Designing a minibinder against ribonuclease VapC9

A phenylalanine is the only aromatic residue in this binding site on ribonuclease VapC9, a protein from the unclassified ANME-2 cluster. The rest of the site mixes nonpolar, polar and charged residues on helices and loops.

Target sequence: MKVIIDTNAFMIPVQFGVNIFSELERLGYKDHIAPSSVVRELKGLKMLSKGKDKLAANAGFTLSGECRQVITEGPADDAIVELAIEESCAVLTNDKELQERLANKNVAVVYLRGKTHLEIK

Starting binder, 66 residues: DEAEKLFKKVSKLAEKNSSDYDKEFFNFIKSHLEKYLKSKKPSKSDLKFIMILLKVLLEQIIQEQQ

Structure prediction before any mutation:
């Protein structure tokens, strides 16, 4: 199964100490997609942030390089929704607004529960 | 072996020359490495994850040294 990882989700390992890739594998998601719009956003955050936020963004950017990159255009949120529909894949995100957009399109949502593990909504 | 060498290098720098959040993150990485080393079925993807985090943390600590 395919899953798109959003920008903030790539920063979960630093922010909450969770190996999202092992969690995604446990849930059956073995094809991890990093839209190029998300990668670009992580690069921007790593350059503009300080301290722990920079560590989180830098780790997220580096981890995204291990994912399957798909070329996308425009804002990351829009790119994620469009790609999820096109590829019939789930999205890992904790952004409530994005979760609602995805649910309205019948896209499966994976999220961090209890700061400890990933669940499918 | 490569992970253990990098871990020791980061450990030394984190003890002397890092912020509280760098040390906290190092302890997270340490925990995952310990789990990996004790695993009966060690995952290559888990090792790659640990290696990436160690390299990122090393770069951050070096940048913070002035």
């Amino acid at each position: 199964m395919k899953v798109i990882i959003d920008t903030n989700a790539f920063m979960i390992p630093v922010q909450f100490g969770v190996n999202i890739f092992s969690e995604l594998e446990r849930l059956g998601y073995k094809d991890h997609i990093a839209p190029s719009s998300v990668v670009r956003e992580l690069k921007g955050l790593k350059m503009l942030s300080k301290g722990k936020d920079k560590l989180a963004a830098n780790a997220g950017f580096t981890l995204s390089g291990e994912c399957r990159q798909v070329i996308t255009e425009g804002p990351a949120d829009d790119a994620i929704v469009e790609l999820a529909i096109e590829e019939s894949c789930a999205v890992l995100t904790n952004d409530k607004e994005l979760q609602e957009r995805l649910a309205n399109k019948n896209v499966a949502v994976v999220y961090l529960r209890g700061k400890t593990h990933l669940e499918i909504k | 072996d490569e992970a253990e060498k990098l871990f020791k290098k980061v450990s030394k720098l984190a003890e002397k020359n890092s912020s509280d959040y760098d040390k906290e993150f190092f302890n997270f990485i340490k925990s995952h490495l310990e789990k990996y080393l004790k695993s009966k079925k060690p995952s290559k993807s888990d090792l790659k994850f640990i290696m990436i985090l160690l390299k990122v943390l090393l770069e951050q600590i070096i940048q913070e040294q002035q």

All structures and binding effects described here are computed, and none is measured. The binder meets the target with its second and third helices. Each variant is made from the running best, initially the starting design, and compared with it. Changes always refer to binder residues.

1. For the variant with Y21P, F25L and M51E, which way does predicted binding move? Result: No clear change. In helix 2, binder Pro21 keeps the tyrosine's contact with target Lys52 but not Gly51, while Leu25 still meets target Val14 and Leu55. Binder position 51 has no lasting target contact. A new salt bridge from binder Glu24 to target Lys52 may offset the loss of polar links to target Glu66 and Gly51.

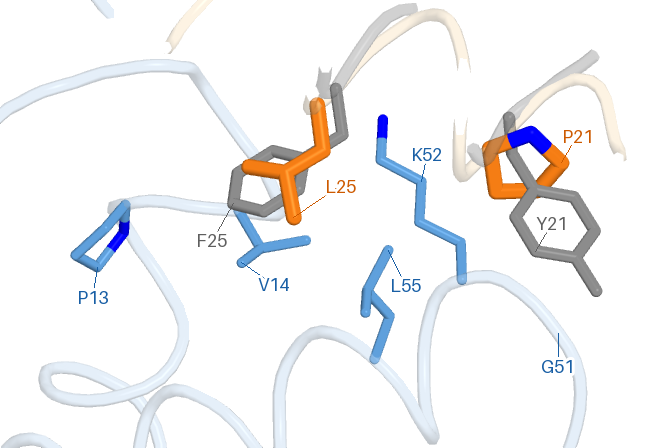
F25L and Y21P near target Val14, Gly51, Lys52 and Leu55, with old side chains gray, new ones orange and target residues blue. Only one of the repeated predictions is pictured each time, with dashes for its possible hydrogen bonds; the discussion ignores those that don't recur across predictions.

2. After H32S and K48Y, is the binder predicted to bind more or less avidly? Result: Apparently neither. Binder Ser32 loses the histidine's faint contact with target Gly17 and Asn19. Uncharged Tyr48 cannot keep the lysine's salt bridge to target Glu66 and only grazes it. The contacts do not explain why these losses are tolerated.

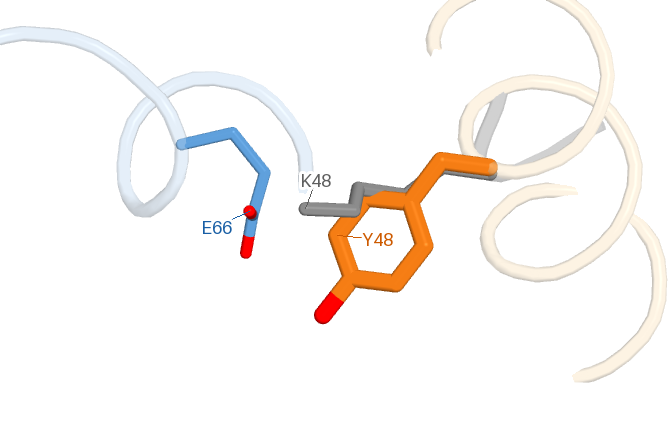
K48Y beside target Glu66.

3. Is the computed effect of N17A on affinity positive, negative or null? Result: Essentially null. Binder position 17 lies in a loop, and neither asparagine nor alanine keeps in touch with the target, so there is probably little at stake.

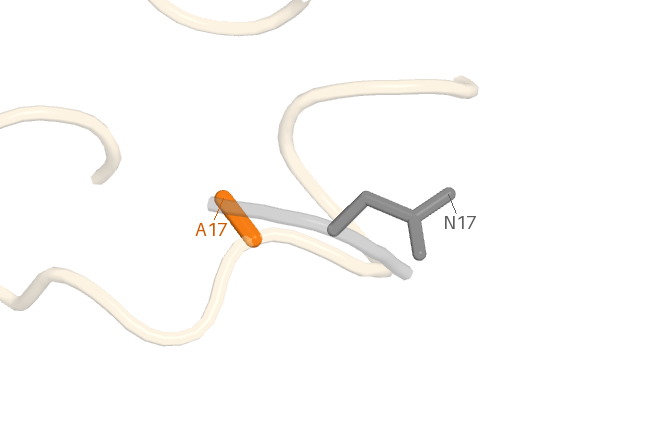
N17A, with no target residue near enough to draw.

4. With Y21S, F25L and Q60A, in which direction does modelled binding shift? Result: It stays about level. Binder Ser21 retains target Lys52 but not Gly51, and Leu25 keeps the phenylalanine's partners. Binder Ala60 loses the glutamine's hydrogen bond to the target Gly51 backbone and only brushes Leu55. As in variant 1, binder Glu24 gains a salt bridge to target Lys52, which may compensate.

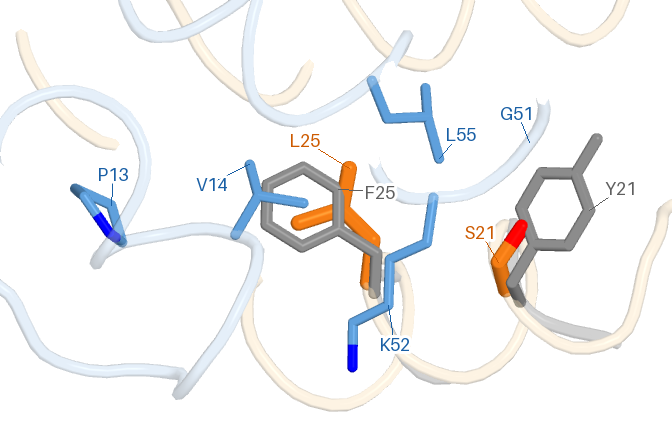
Y21S and F25L near target Val14, Gly51, Lys52 and Leu55.

5. After F25Y and Q63L, is the binder expected to hold the target more or less avidly? Result: Less avidly, it seems. Binder Tyr25 still rests against target Val14 and Leu55, but brings a hydroxyl to side chains that cannot hydrogen-bond with it. Binder Leu63 loses the glutamine's marginal contact with target Lys54. Either change could be responsible.

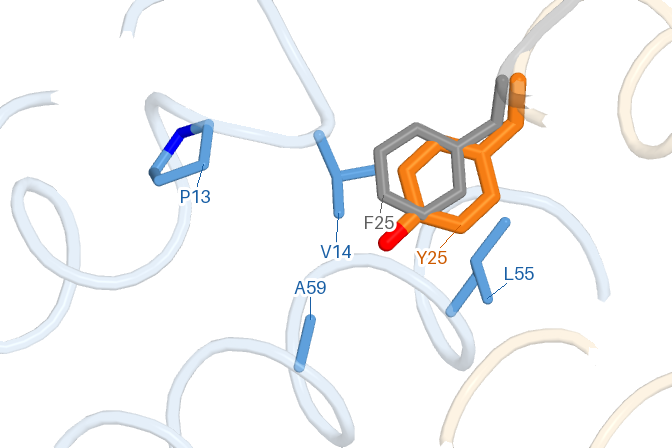
F25Y among target Pro13, Val14, Leu55 and Ala59.

6. Is the predicted effect of F25W on affinity positive, negative or null? Result: Strongly negative. Binder Trp25 keeps target Val14 and Leu55 and also reaches Lys52, but binder Phe49 parts from target Phe21. The larger ring may wedge the binder out of position, disturbing the fit farther along the site.

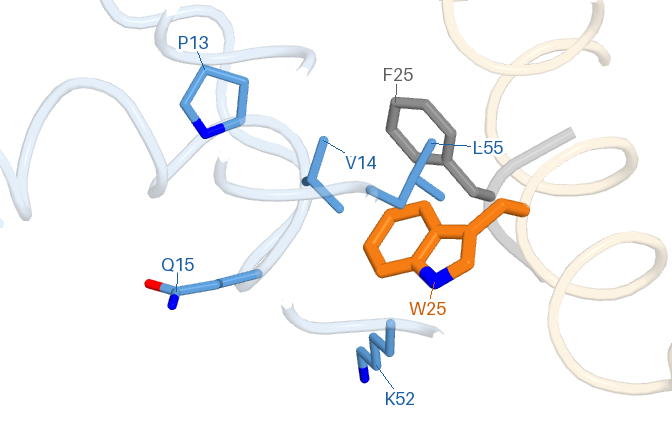
F25W among target Pro13, Val14, Gln15, Lys52 and Leu55.

7. For the variant with F28I and K48R, which way does predicted binding move? Result: Upward, and both changes enter the running best. Binder Ile28 keeps the phenylalanine's contact with target Gly17 but not Val18, and Arg48 preserves the salt bridge to target Glu66. Binder His32 gains a hydrogen bond to the target Gly17 backbone. The smaller isoleucine may let the histidine approach, though neither change is tested alone.

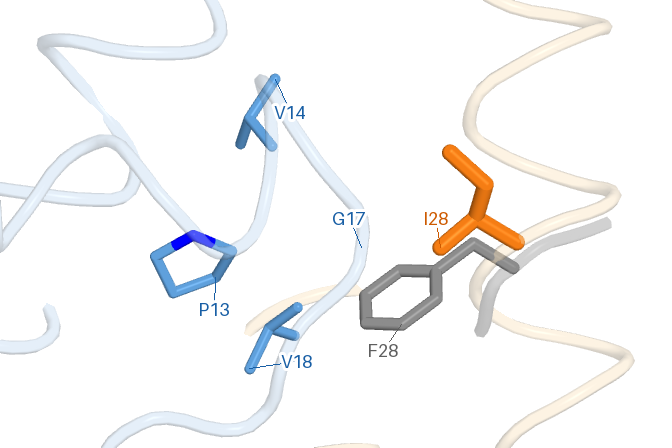
F28I near target Pro13, Val14, Gly17 and Val18.

8. After F49Y, does the modelled binder bind more or less avidly? Result: More avidly, it seems, and Tyr49 joins the running best. In helix 3, the tyrosine lies against target Pro13, Asn19, Phe21 and Leu63, just as the phenylalanine does. An aromatic ring suits this largely nonpolar patch, but the unchanged contacts leave the gain unexplained.

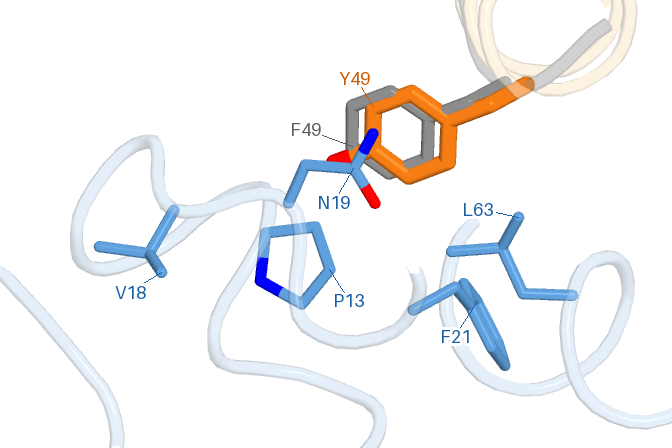
F49Y among target Pro13, Asn19, Phe21 and Leu63.

9. Is the computed effect of F25L alone on affinity positive, negative or null? Result: Strongly negative. Binder Leu25 still touches target Val14 and Leu55. However, binder Tyr49 trades its packing with target Phe21 and Leu63 for a hydrogen bond to the Pro13 backbone, and binder Gln60 loses its bond to target Gly51. The smaller side chain may let the binder shift. Variants 1 and 4 tolerate it, perhaps because their accompanying changes or their parent sequence allow a different fit.

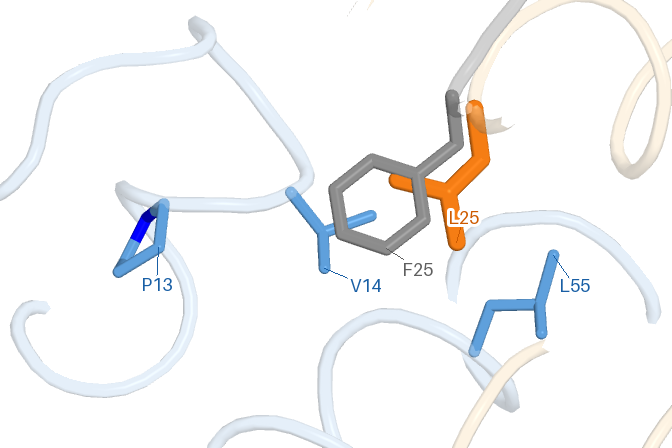
F25L near target Pro13, Val14 and Leu55.

10. With Y21S and Y49F, in which direction does predicted binding shift? Result: Downward. Binder Ser21 keeps target Lys52 but lacks the tyrosine's reach to Gly51, while Phe49 has the same partners as Tyr49. The cost could come from losing the ring at position 21, from undoing variant 8, or from both.

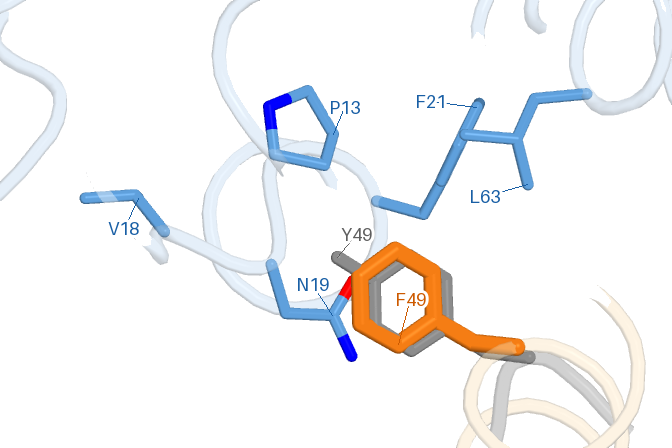
Y49F among target Pro13, Asn19, Phe21 and Leu63.

11. After D1S, K12E and Y49F, is the binder predicted to bind more or less avidly? Result: More avidly, it seems, and all three changes pass into the running best. Binder position 1, at the chain's start, and position 12, in helix 1, make no lasting target contact before or after. Phe49 keeps the tyrosine's partners, and binder His32 now settles against target Asn19. No single change can be credited, but the hydroxyl at position 49 appears dispensable here.

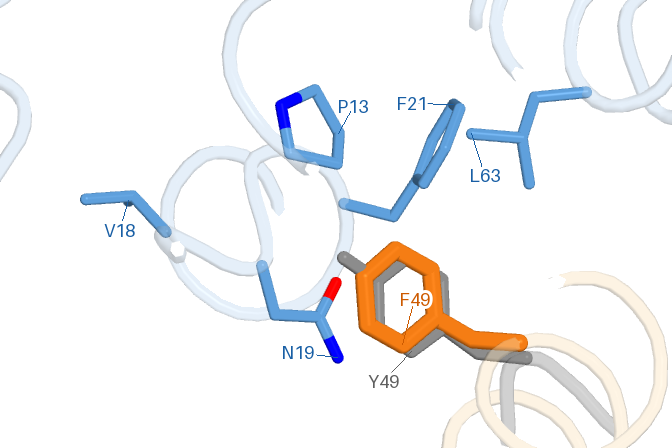
Y49F beside target Pro13, Val18, Asn19, Phe21 and Leu63.

12. Is the modelled effect of E34R on affinity positive, negative or null? Result: Negative. Neither side chain at this helix 2 position steadily engages the target. Yet binder Ile28 leaves target Gly17, and binder His32 exchanges its hydrogen bond for simple packing against target Gly17 and Val18. The charge reversal may act indirectly, by altering how helix 2 sits on that loop.

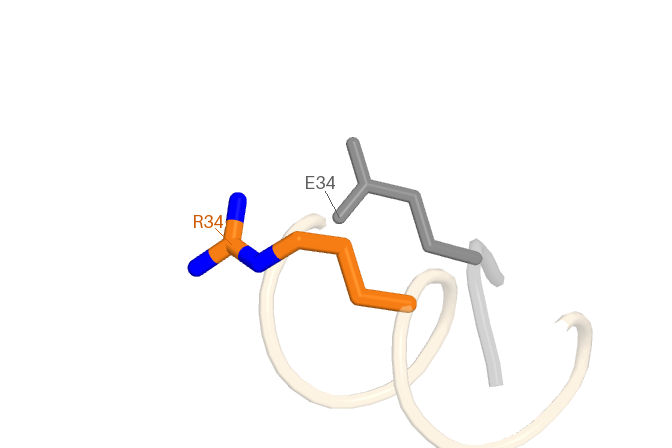
E34R, with no target residue near enough to draw.

13. For the variant with D46L and V56R, which way does predicted binding move? Result: Sharply downward. In the running best, binder Asp46 hydrogen-bonds to target Asn19, and binder Val56 nestles against target Asn58, Ala59 and Thr62. The variant cannot be placed reliably on the target, so its contacts are unknown. A leucine side chain cannot make that hydrogen bond, and arginine may be too long and polar for the valine's place. Either could do the harm.

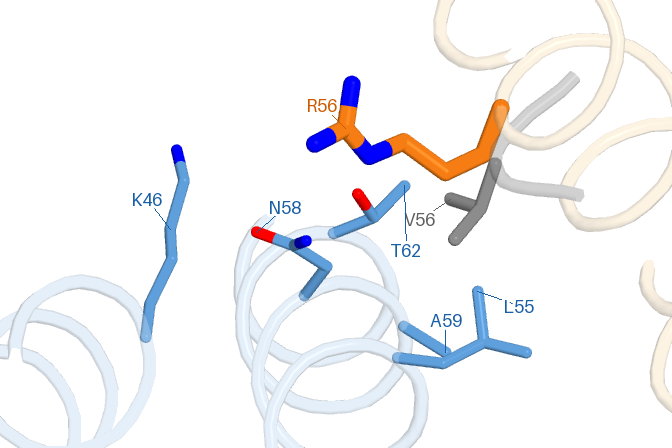
V56R near target Leu55, Asn58, Ala59 and Thr62.

14. After Y21S, D46S and M51E, is the binder expected to bind more or less avidly? Result: Far less avidly, it seems. Binder Ser21 loses target Gly51 and scarcely reaches Lys52. Binder Ser46 only skims target Asn19, without the aspartate's hydrogen bond, and position 51 stays out of steady contact. Loosening two separate parts of the interface plausibly explains the drop, though the shares are unknown.

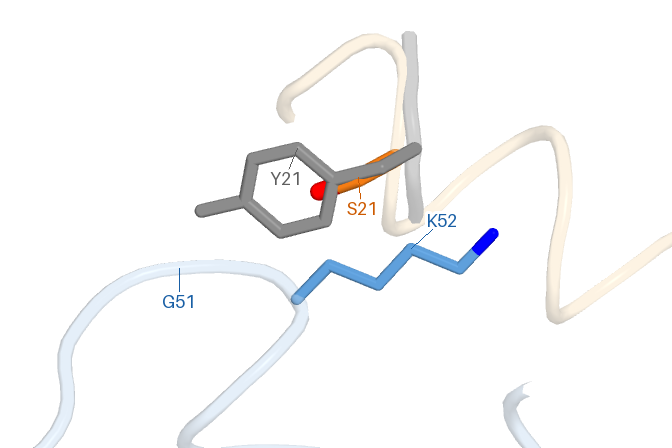
Y21S beside target Gly51 and Lys52.

15. Is the predicted effect of Q63E on affinity positive, negative or null? Result: Essentially null. A glutamate here in helix 3 could in principle pair with target Lys54, but like the glutamine it makes only glancing contact, and no salt bridge forms.

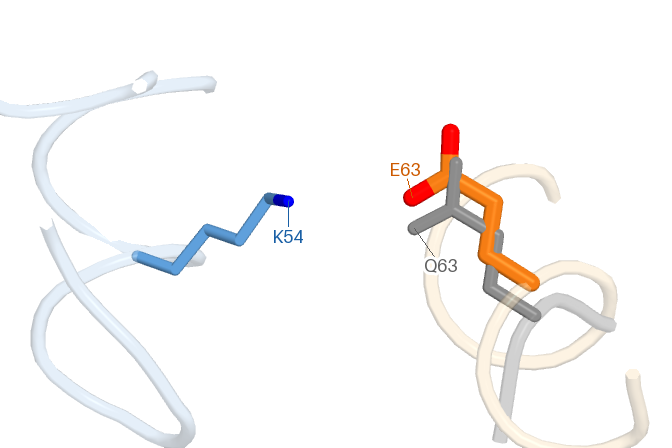
Q63E beside target Lys54.

16. With A3G, S18K and Y21S, in which direction does computed binding shift? Result: Downward. Binder positions 3, in helix 1, and 18, in a loop, have no lasting target contact either way, while Ser21 again keeps target Lys52 and loses Gly51. The missing ring is a plausible cause, although glycine can also destabilize a helix.

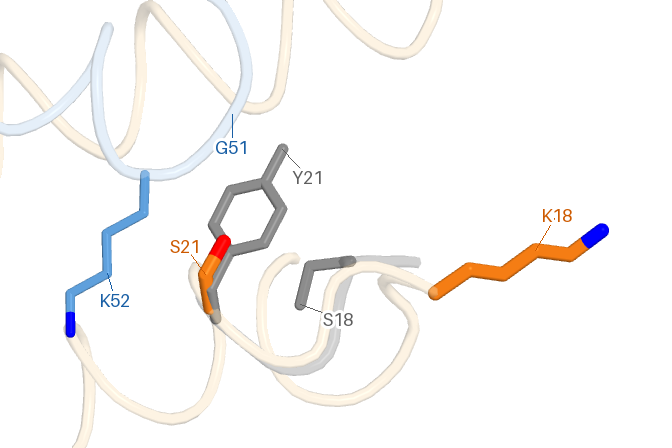
Y21S and S18K, with target Gly51 and Lys52.

17. After Y21W, E24Q and F49E, is the binder predicted to bind more or less avidly? Result: Far less avidly, it seems. Binder Trp21 holds target Lys52 but not Gly51, and Gln24 loses the glutamate's light touch on that lysine. Binder Glu49 hydrogen-bonds to the backbone of target Ile20 and Phe21 but abandons Pro13 and Leu63. Neighboring contacts rearrange too, with binder Ser45 meeting target Phe21 and Ser22. Putting a charge in place of a ring on this mostly nonpolar patch is probably costly, but that change is not isolated.

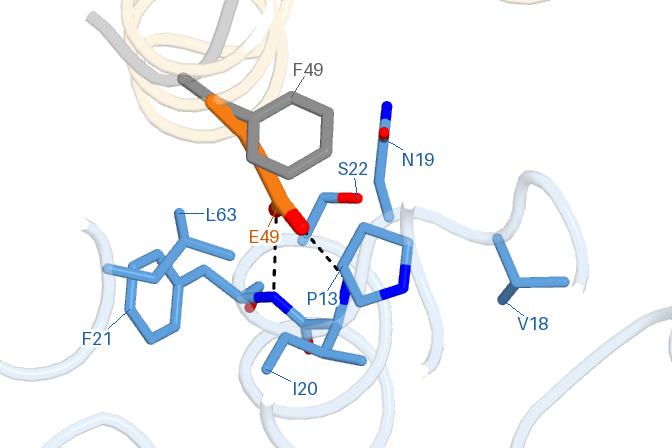
F49E among target Pro13, Asn19, Ile20, Phe21 and Leu63.

The best design overall is variant 11, which carries D1S, K12E, F28I and K48R, with position 49 back at its original phenylalanine. It is predicted to bind far better than the starting design, and its interface is modelled with confidence.

Final sequence: SEAEKLFKKVSELAEKNSSDYDKEFFNIIKSHLEKYLKSKKPSKSDLRFIMILLKVLLEQIIQEQQ

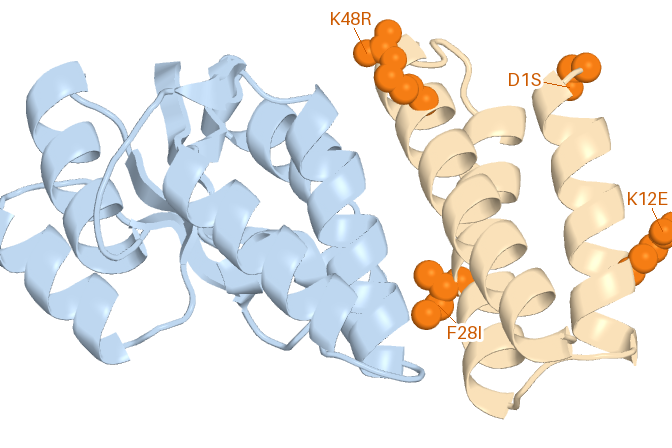
The whole final complex, with the target pale blue, the binder pale orange and side chains that differ from the start as orange spheres.

What does this target want from a binder? The predictions favor a nonpolar core built around aromatic rings. Binder position 49 takes phenylalanine or tyrosine against target Pro13, Asn19, Phe21 and Leu63, and position 25 favors phenylalanine against target Val14 and Leu55. Binder Tyr21 covers target Gly51 and Lys52, which none of its replacements manages, though it is never changed alone. Binder Ile52, Val56 and Leu57 lay aliphatic side chains along the target helix running from Leu55 to Glu66, with alternatives largely untested.

Around that core, the favored design has a positive side chain at position 48 for target Glu66, although a variant without this salt bridge holds level. It also has hydrogen bonds from binder Asp46 to target Asn19, and from binder His32 and Gln60 to the backbones of target Gly17 and Gly51 respectively, with binder Ile28 also resting on Gly17.

The predictions argue against tryptophan at binder position 25, leucine there as a lone change, and arginine at 34. Less certainly, because these changes come with others, they disfavor tyrosine at 25, serine at 21, charged side chains at 49 or 56, and the loss of Asp46.